Designing a nanobody against the Spo0A C-terminal domain

The surface this nanobody covers is mostly helical, with some adjoining loops, and mixes hydrophobic and charged side chains. It belongs to a Bacillota protein containing the C-terminal domain of sporulation initiation factor Spo0A.

Target: MTKTERTIYALVGPVRYNTLSFSLAIDTAMELLFVRKIAMDDIRVTRDIYAPTAARLGKTTTAVSRQIVRLCNLCWDTMQDTGEVEQYIGKPIRDLRAPNEMIFYLAFFVHFDQPFYRVVQNVPALLF

Starting nanobody: EVQLVESGGGLVQPGGSLRLSCAASGFTISNAFMSWVRQAPGKGLEWVSYISDDSSIINYADSVKGRFTISRDNSKNTLYLQMNSLRAEDTASYYCARVNIAQLSVDVWGQGTLVTVSS

The two are predicted to dock like this:
Amino acid sequence: MTKTERTIYALVGPVRYNTLSFSLAIDTAMELLFVRKIAMDDIRVTRDIYAPTAARLGKTTTAVSRQIVRLCNLCWDTMQDTGEVEQYIGKPIRDLRAPNEMIFYLAFFVHFDQPFYRVVQNVPALLF
Amino acid sequence: EVQLVESGGGLVQPGGSLRLSCAASGFTISNAFMSWVRQAPGKGLEWVSYISDDSSIINYADSVKGRFTISRDNSKNTLYLQMNSLRAEDTASYYCARVNIAQLSVDVWGQGTLVTVSS
Repeated sequence: MTKTERTIYALVGPVRYNTLSFSLAIDTAMELLFVRKIAMDDIRVTRDIYAPTAARLGKTTTAVSRQIVRLCNLCWDTMQDTGEVEQYIGKPIRDLRAPNEMIFYLAFFVHFDQPFYRVVQNVPALLF
Repeated sequence: EVQLVESGGGLVQPGGSLRLSCAASGFTISNAFMSWVRQAPGKGLEWVSYISDDSSIINYADSVKGRFTISRDNSKNTLYLQMNSLRAEDTASYYCARVNIAQLSVDVWGQGTLVTVSS
């Protein structure tokens, strides 16, 4: 299992649903952010994540995006139910602004082994 | 094209106030991590303030804490710096900056606006 697959399994457990599109979407986000150095605000999720994932799987972008959104919502609901929002995200956020934010939270968590908001609170000291 | 354009700089007396604006185009500041950075004449860059994408993390350099306030208005796609109790040592060019949090760096700079604090 990849690091991303292990993280999904640790969060939501053994699910019967195919998680491959979600794992690939998170890995694609990590490639864009940390290898290609594209700023998060410049990433267009449908164009840059869903469409390439769909192409790899031989599926439509619509089918892939709906599957990924369902798994984003499952991760969010599970984090809330288990009290793990702060563990994975780094602060006790009340809601997601959009389901696709989960892709970026998990991309940061997988890459840094730290929750997103713990990483970003160090930005001022690291800029200068 | 991604751009940041600062305005609101000028000449002000010590103890005075100014509000700097930074108009963003080519991206939406509501999902962006933003900063103000200044450069005094003949000196290096100095970080001033930082605001996270949802405004839940706001930080200031010790030199401005209590006097300066960073904010954003997402409906106008604009970042602000309210500067109160200005001092001569606040004289600098003030730059608006977009932060790339994945790379822990600035990826978009404005052209700057000059603030001069003198009698």

All structures and outcomes here come from computation, not experiment. Numbering is sequential along each chain, without an antibody scheme. Each mutant carries swaps in the binder and is compared with the baseline, the best design so far.

Problem: How does A32V/L104I alter the interaction? A32 in CDR1 grazes target D41, and L104 in CDR3 rests on target L126.

Solution: The predicted interaction is greatly diminished, with no reliable pose. Both swaps add branching near the backbone, which may crowd the loops, but neither can be blamed alone.

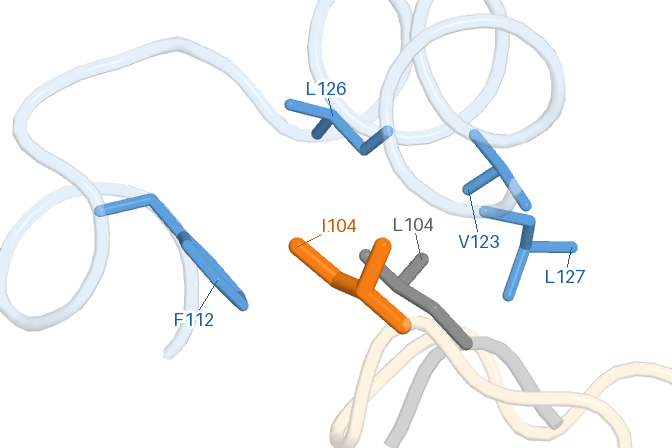
L104I near target V123, L126 and L127, with the old side chain gray, the new orange and target residues blue. These views use one predicted model apiece and draw its polar contacts as dashes; a bond that most other predictions lack is treated as absent in the text.

Problem: Does S105P sacrifice binding strength? S105 in CDR3 only brushes target L127.

Solution: Yes, much predicted strength is sacrificed, and the pose becomes uncertain. Proline may force an unsuitable backbone shape here.

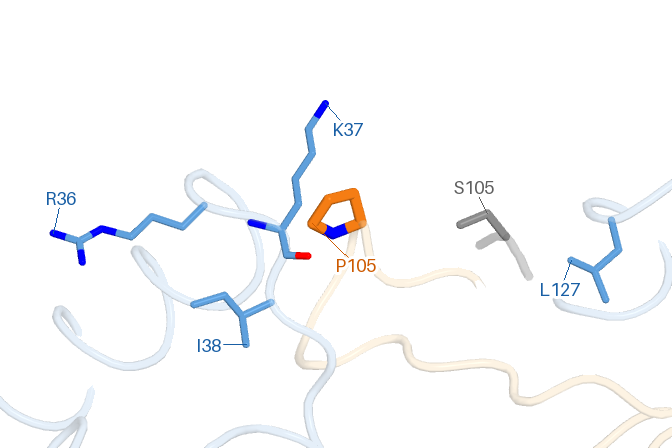
S105P, laid onto the earlier design's pose, near target K37, I38 and L127.

Problem: Gain, loss or no change from N31S/I57V? N31 in CDR1 skims target D41 and R97, and I57 in CDR2 lies against target Q121.

Solution: A predicted loss, without a dependable pose. Both side chains shrink, perhaps giving up useful contact.

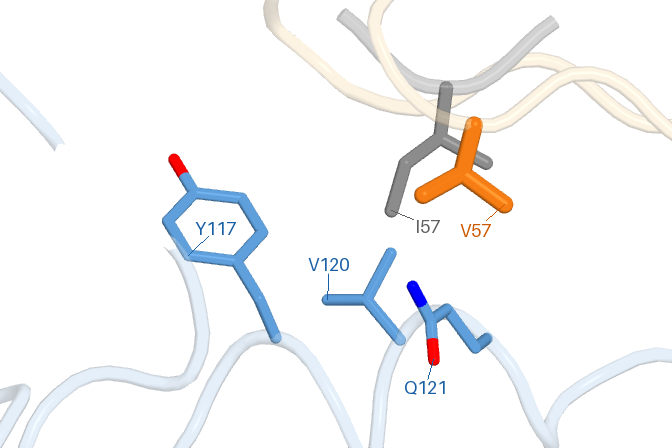
I57V near target Y117, V120 and Q121.

Problem: Were the binder to carry N100W, how would it fare? N100 in CDR3 sits against target A39.

Solution: Likely far worse than the baseline. No convincing complex emerges, perhaps because tryptophan is too bulky for the site.

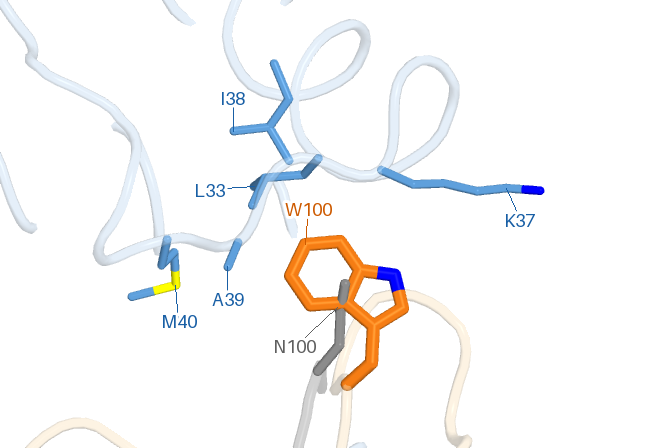
N100W near target I38, A39 and M40.

Problem: What consequence would you predict from D53Y? D53 in CDR2 forms a salt bridge with target R97.

Solution: Probably much weaker engagement, with placement unresolved. Tyrosine adds bulk and removes the charge that pairs with arginine, and either could hurt.

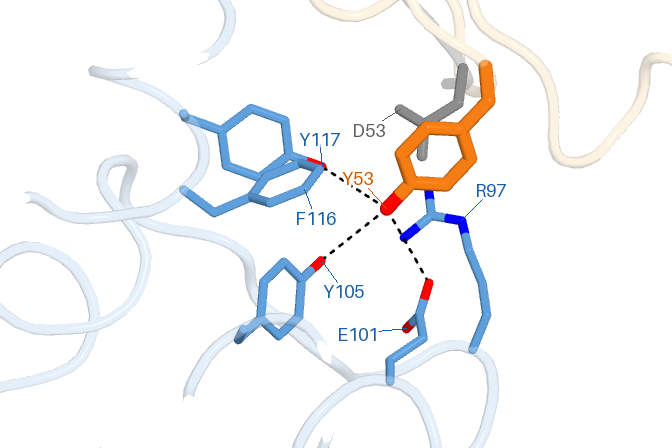
D53Y near target R97, E101 and Y117.

Problem: How does S56K/A102D alter the interaction? S56 in CDR2 hydrogen-bonds to target K91, and A102 in CDR3 nestles against target L33 and F34.

Solution: The modelled interaction is greatly diminished and the pose is unreliable. Lysine beside lysine could repel, and aspartate suits a hydrophobic patch poorly, so either swap may be responsible.

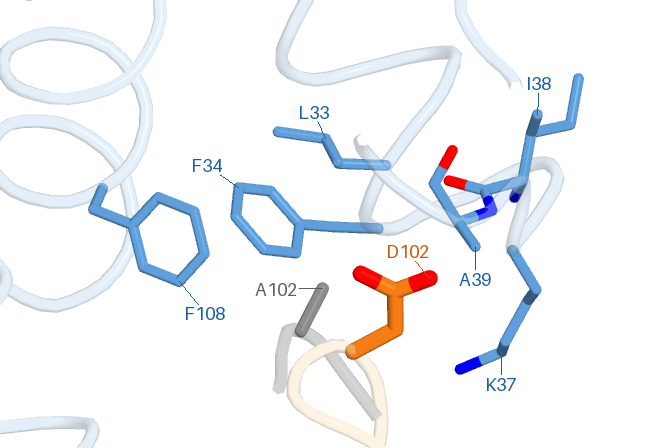
A102D near target L33, F34 and F108.

Problem: Does N31S/I57T sacrifice binding strength? N31 lightly touches target D41 and R97, while I57 contacts target Q121.

Solution: Yes, the predicted sacrifice is large, with no settled pose. This mutant falls further than N31S/I57V and differs only at 57, suggesting that hydrophobic character helps there.

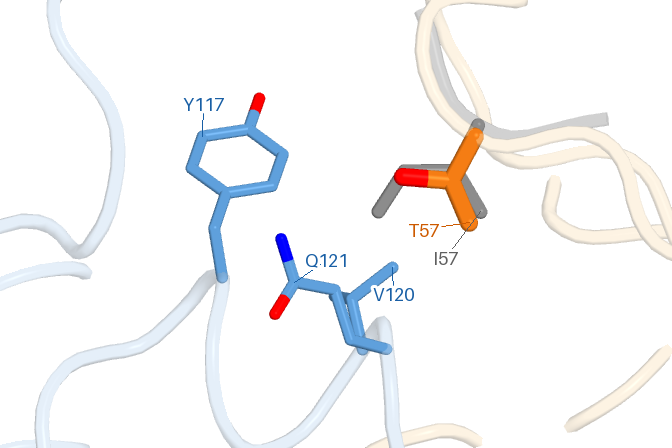
I57T near target Y117, V120 and Q121.

Problem: Gain, loss or no change from F27G/D107M? F27 in CDR1 grazes target D41, and D107 in CDR3 lies near the like-charged target D42.

Solution: A computed loss, with the pose in doubt. Any relief from repulsion may be outweighed by glycine loosening CDR1, though the swaps are not separated.

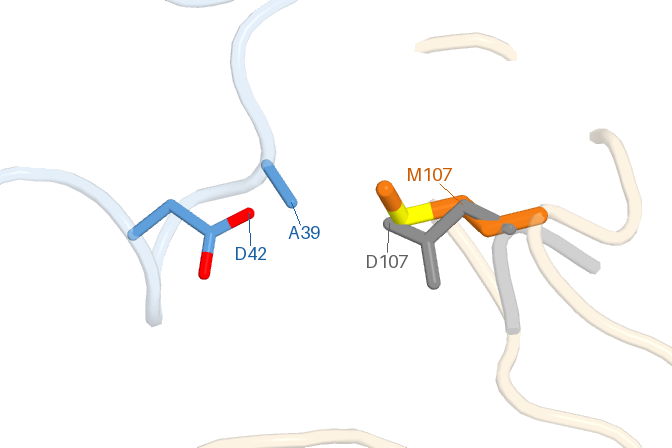
D107M near target A39 and D42.

Problem: Were the binder to carry R98T, how would it fare? R98 in CDR3 forms salt bridges with target D41 and D42.

Solution: Likely far worse, with no trustworthy placement. Short, neutral threonine presumably cannot satisfy the acidic pair.

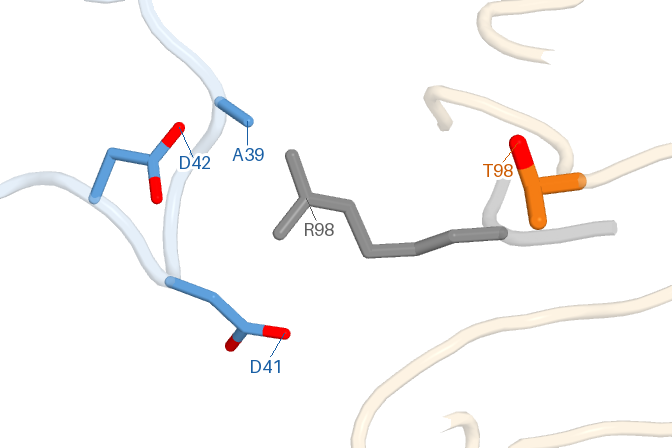
R98T near target D41 and D42.

Problem: What consequence would you predict from F27L/F33Y, both in CDR1? F27 brushes target D41, and F33 rests on target F116 and V120.

Solution: Probably little change in engagement, so the baseline stays. L27 makes no steady contact, Y33 keeps only V120, and binder D54 loses its salt bridge to target K91. The contacts do not explain why this costs so little.

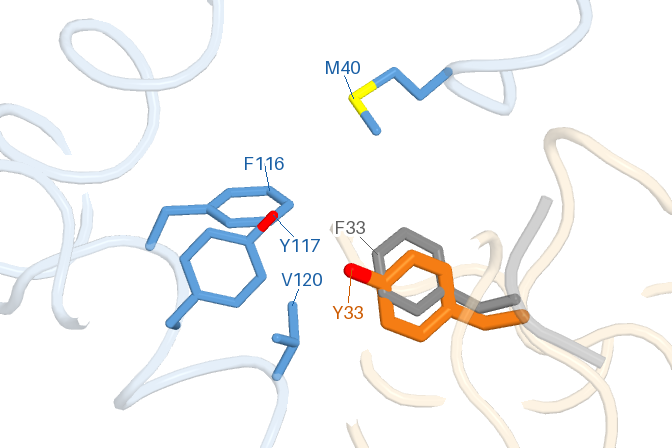
F33Y near target F116 and V120.

Problem: How does S30R/I101V alter the interaction? S30 in CDR1 skims target R97, and I101 in CDR3 sits among target F108, F116, V120 and V123.

Solution: The predicted interaction is enhanced, and this mutant becomes the baseline. R30 still only skims R97, V101 keeps all but F116, and binder D53 gains a hydrogen bond to target Y117. The binder may seat better, though this pair alone cannot show which swap helps.

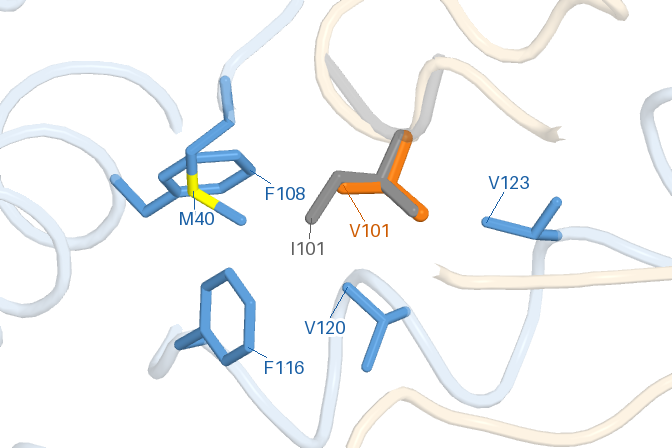
I101V near target F108, F116, V120 and V123.

Problem: Does R30K/N31Y sacrifice binding strength? In the current baseline, R30 grazes target R97 and N31 hydrogen-bonds to it.

Solution: No, predicted strength improves, and both swaps carry forward. K30 makes a backbone hydrogen bond to R97, and Y31 lies against that arginine. Aromatic rings pair well with arginine, which may contribute, but the credit belongs to the pair.

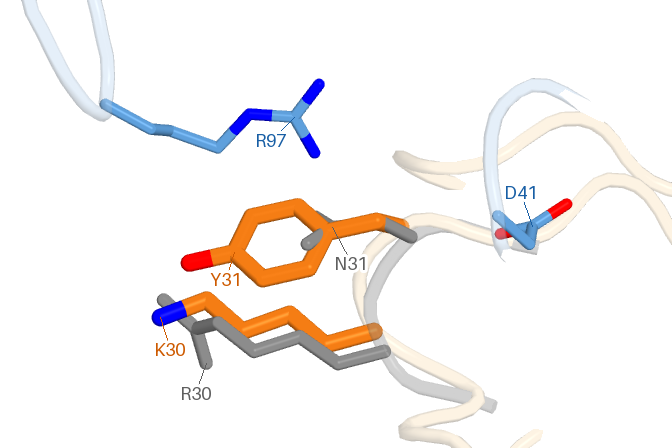
R30K/N31Y near target D41 and R97.

Problem: Gain, loss or no change from D53G? D53 now forms a salt bridge with target R97, and both touches and hydrogen-bonds to target Y117.

Solution: A predicted loss. G53 scarcely reaches R97, and binder N59 and V101 lose contact with target P124 and V123, respectively. Binder D54 picks up a hydrogen bond to Y117 and binder V106 meets target L127, apparently too little to replace the salt bridge.

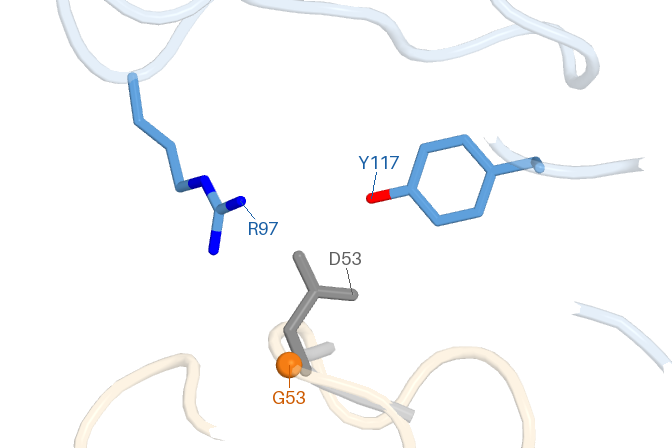
D53G near target R97 and Y117.

Problem: Were the binder to carry Y31F/R98S, how would it fare? Y31 rests on target R97, while R98 contacts target D41 and forms a salt bridge with target D42.

Solution: Likely far worse, without a credible pose. Given R98T, losing the arginine is the likelier cause, and the effect of Y31F remains unknown.

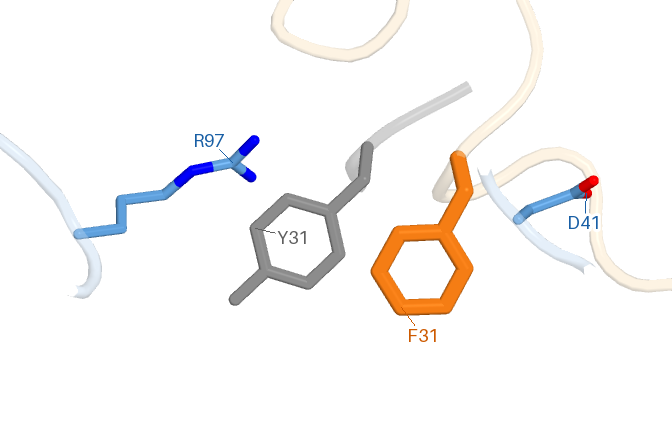
Y31F near target D41 and R97.

Problem: What consequence would you predict from V101I, which restores the starting residue? V101 touches target F108, V120 and V123.

Solution: Probably weaker engagement. Isoleucine regains target F116, but binder R98 stops packing against target D41, and binder D107 is no longer close to target D42. The extra carbon may shift CDR3. This lone swap supports valine, even though it touches less.

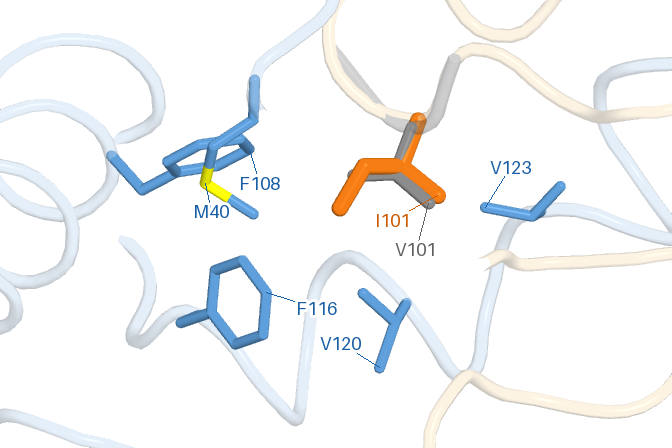
V101I near target F108, F116, V120 and V123.

Problem: How does L104P alter the interaction? L104 now lies against target V123 and L126.

Solution: The modelled interaction is enhanced, and P104 joins the baseline. It keeps both contacts and adds target L127. Its nonpolar ring suits this hydrophobic stretch and may also steady CDR3.

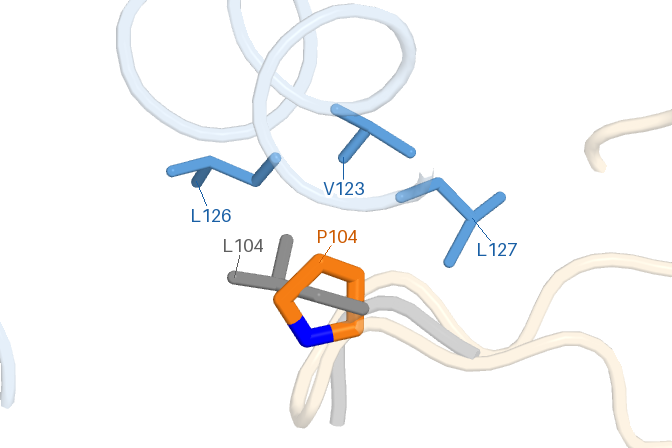
L104P near target V123, L126 and L127.

Problem: Does N100W sacrifice binding strength in this baseline? N100 still sits against target A39.

Solution: Yes, predicted strength again drops sharply and no firm pose appears. The intervening swaps seem to have made no room for tryptophan.

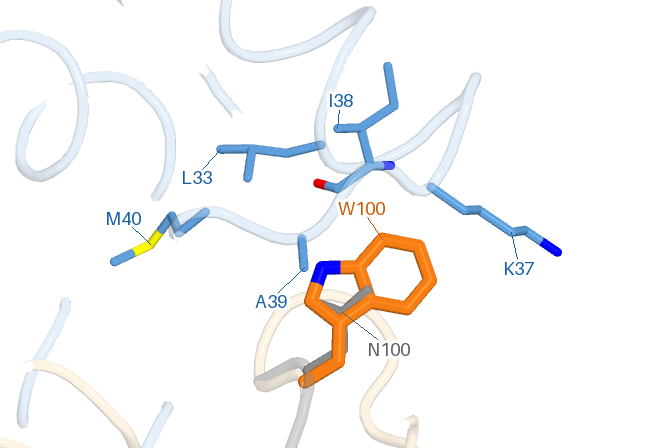
N100W near target L33, A39 and M40.

Problem: Gain, loss or no change from D53S? D53 forms a salt bridge with target R97, hydrogen-bonds to target Y117 and lies near the like-charged target E101.

Solution: A large predicted loss. S53 keeps only a hydrogen bond to R97. Tyrosine, glycine and serine all fall short, suggesting that the negative charge matters despite E101. The contacts do not explain why serine costs more than glycine did.

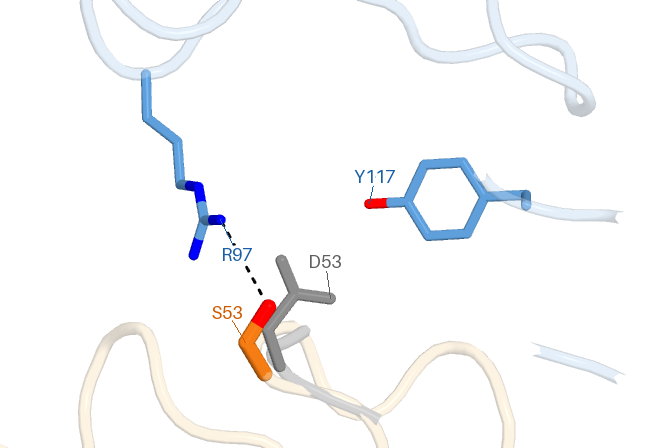
D53S near target R97 and Y117.

The best design overall carries S30K/N31Y/I101V/L104P. It is predicted to bind far better than the starting nanobody, with a confidently modelled interface.

Final nanobody: EVQLVESGGGLVQPGGSLRLSCAASGFTIKYAFMSWVRQAPGKGLEWVSYISDDSSIINYADSVKGRFTISRDNSKNTLYLQMNSLRAEDTASYYCARVNVAQPSVDVWGQGTLVTVSS

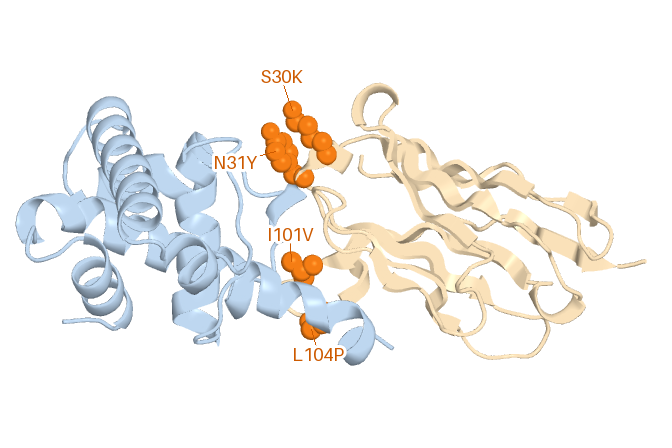
The final complex, with the target pale blue, the binder pale orange and side chains that differ from the start as orange spheres.

The predictions favor a binder with two charged anchors: aspartate at 53 for target R97 and Y117, and arginine at 98 for target D41 and D42. They also favor K30 and Y31, as a pair, beside target R97. On the hydrophobic surface they prefer compact nonpolar residues, with valine at 101 against target F108, V120 and V123, and proline at 104 against target V123, L126 and L127. Binder F33, W47 and Y50 add aromatic contacts with target V120, P124 and F128, though none is tested alone.

The predictions disfavor neutral replacements at 53 or 98, tryptophan at 100 and proline at 105. Evidence from paired swaps, which is less certain, also argues for keeping binder 57 hydrophobic and avoiding lysine at 56 or aspartate at 102.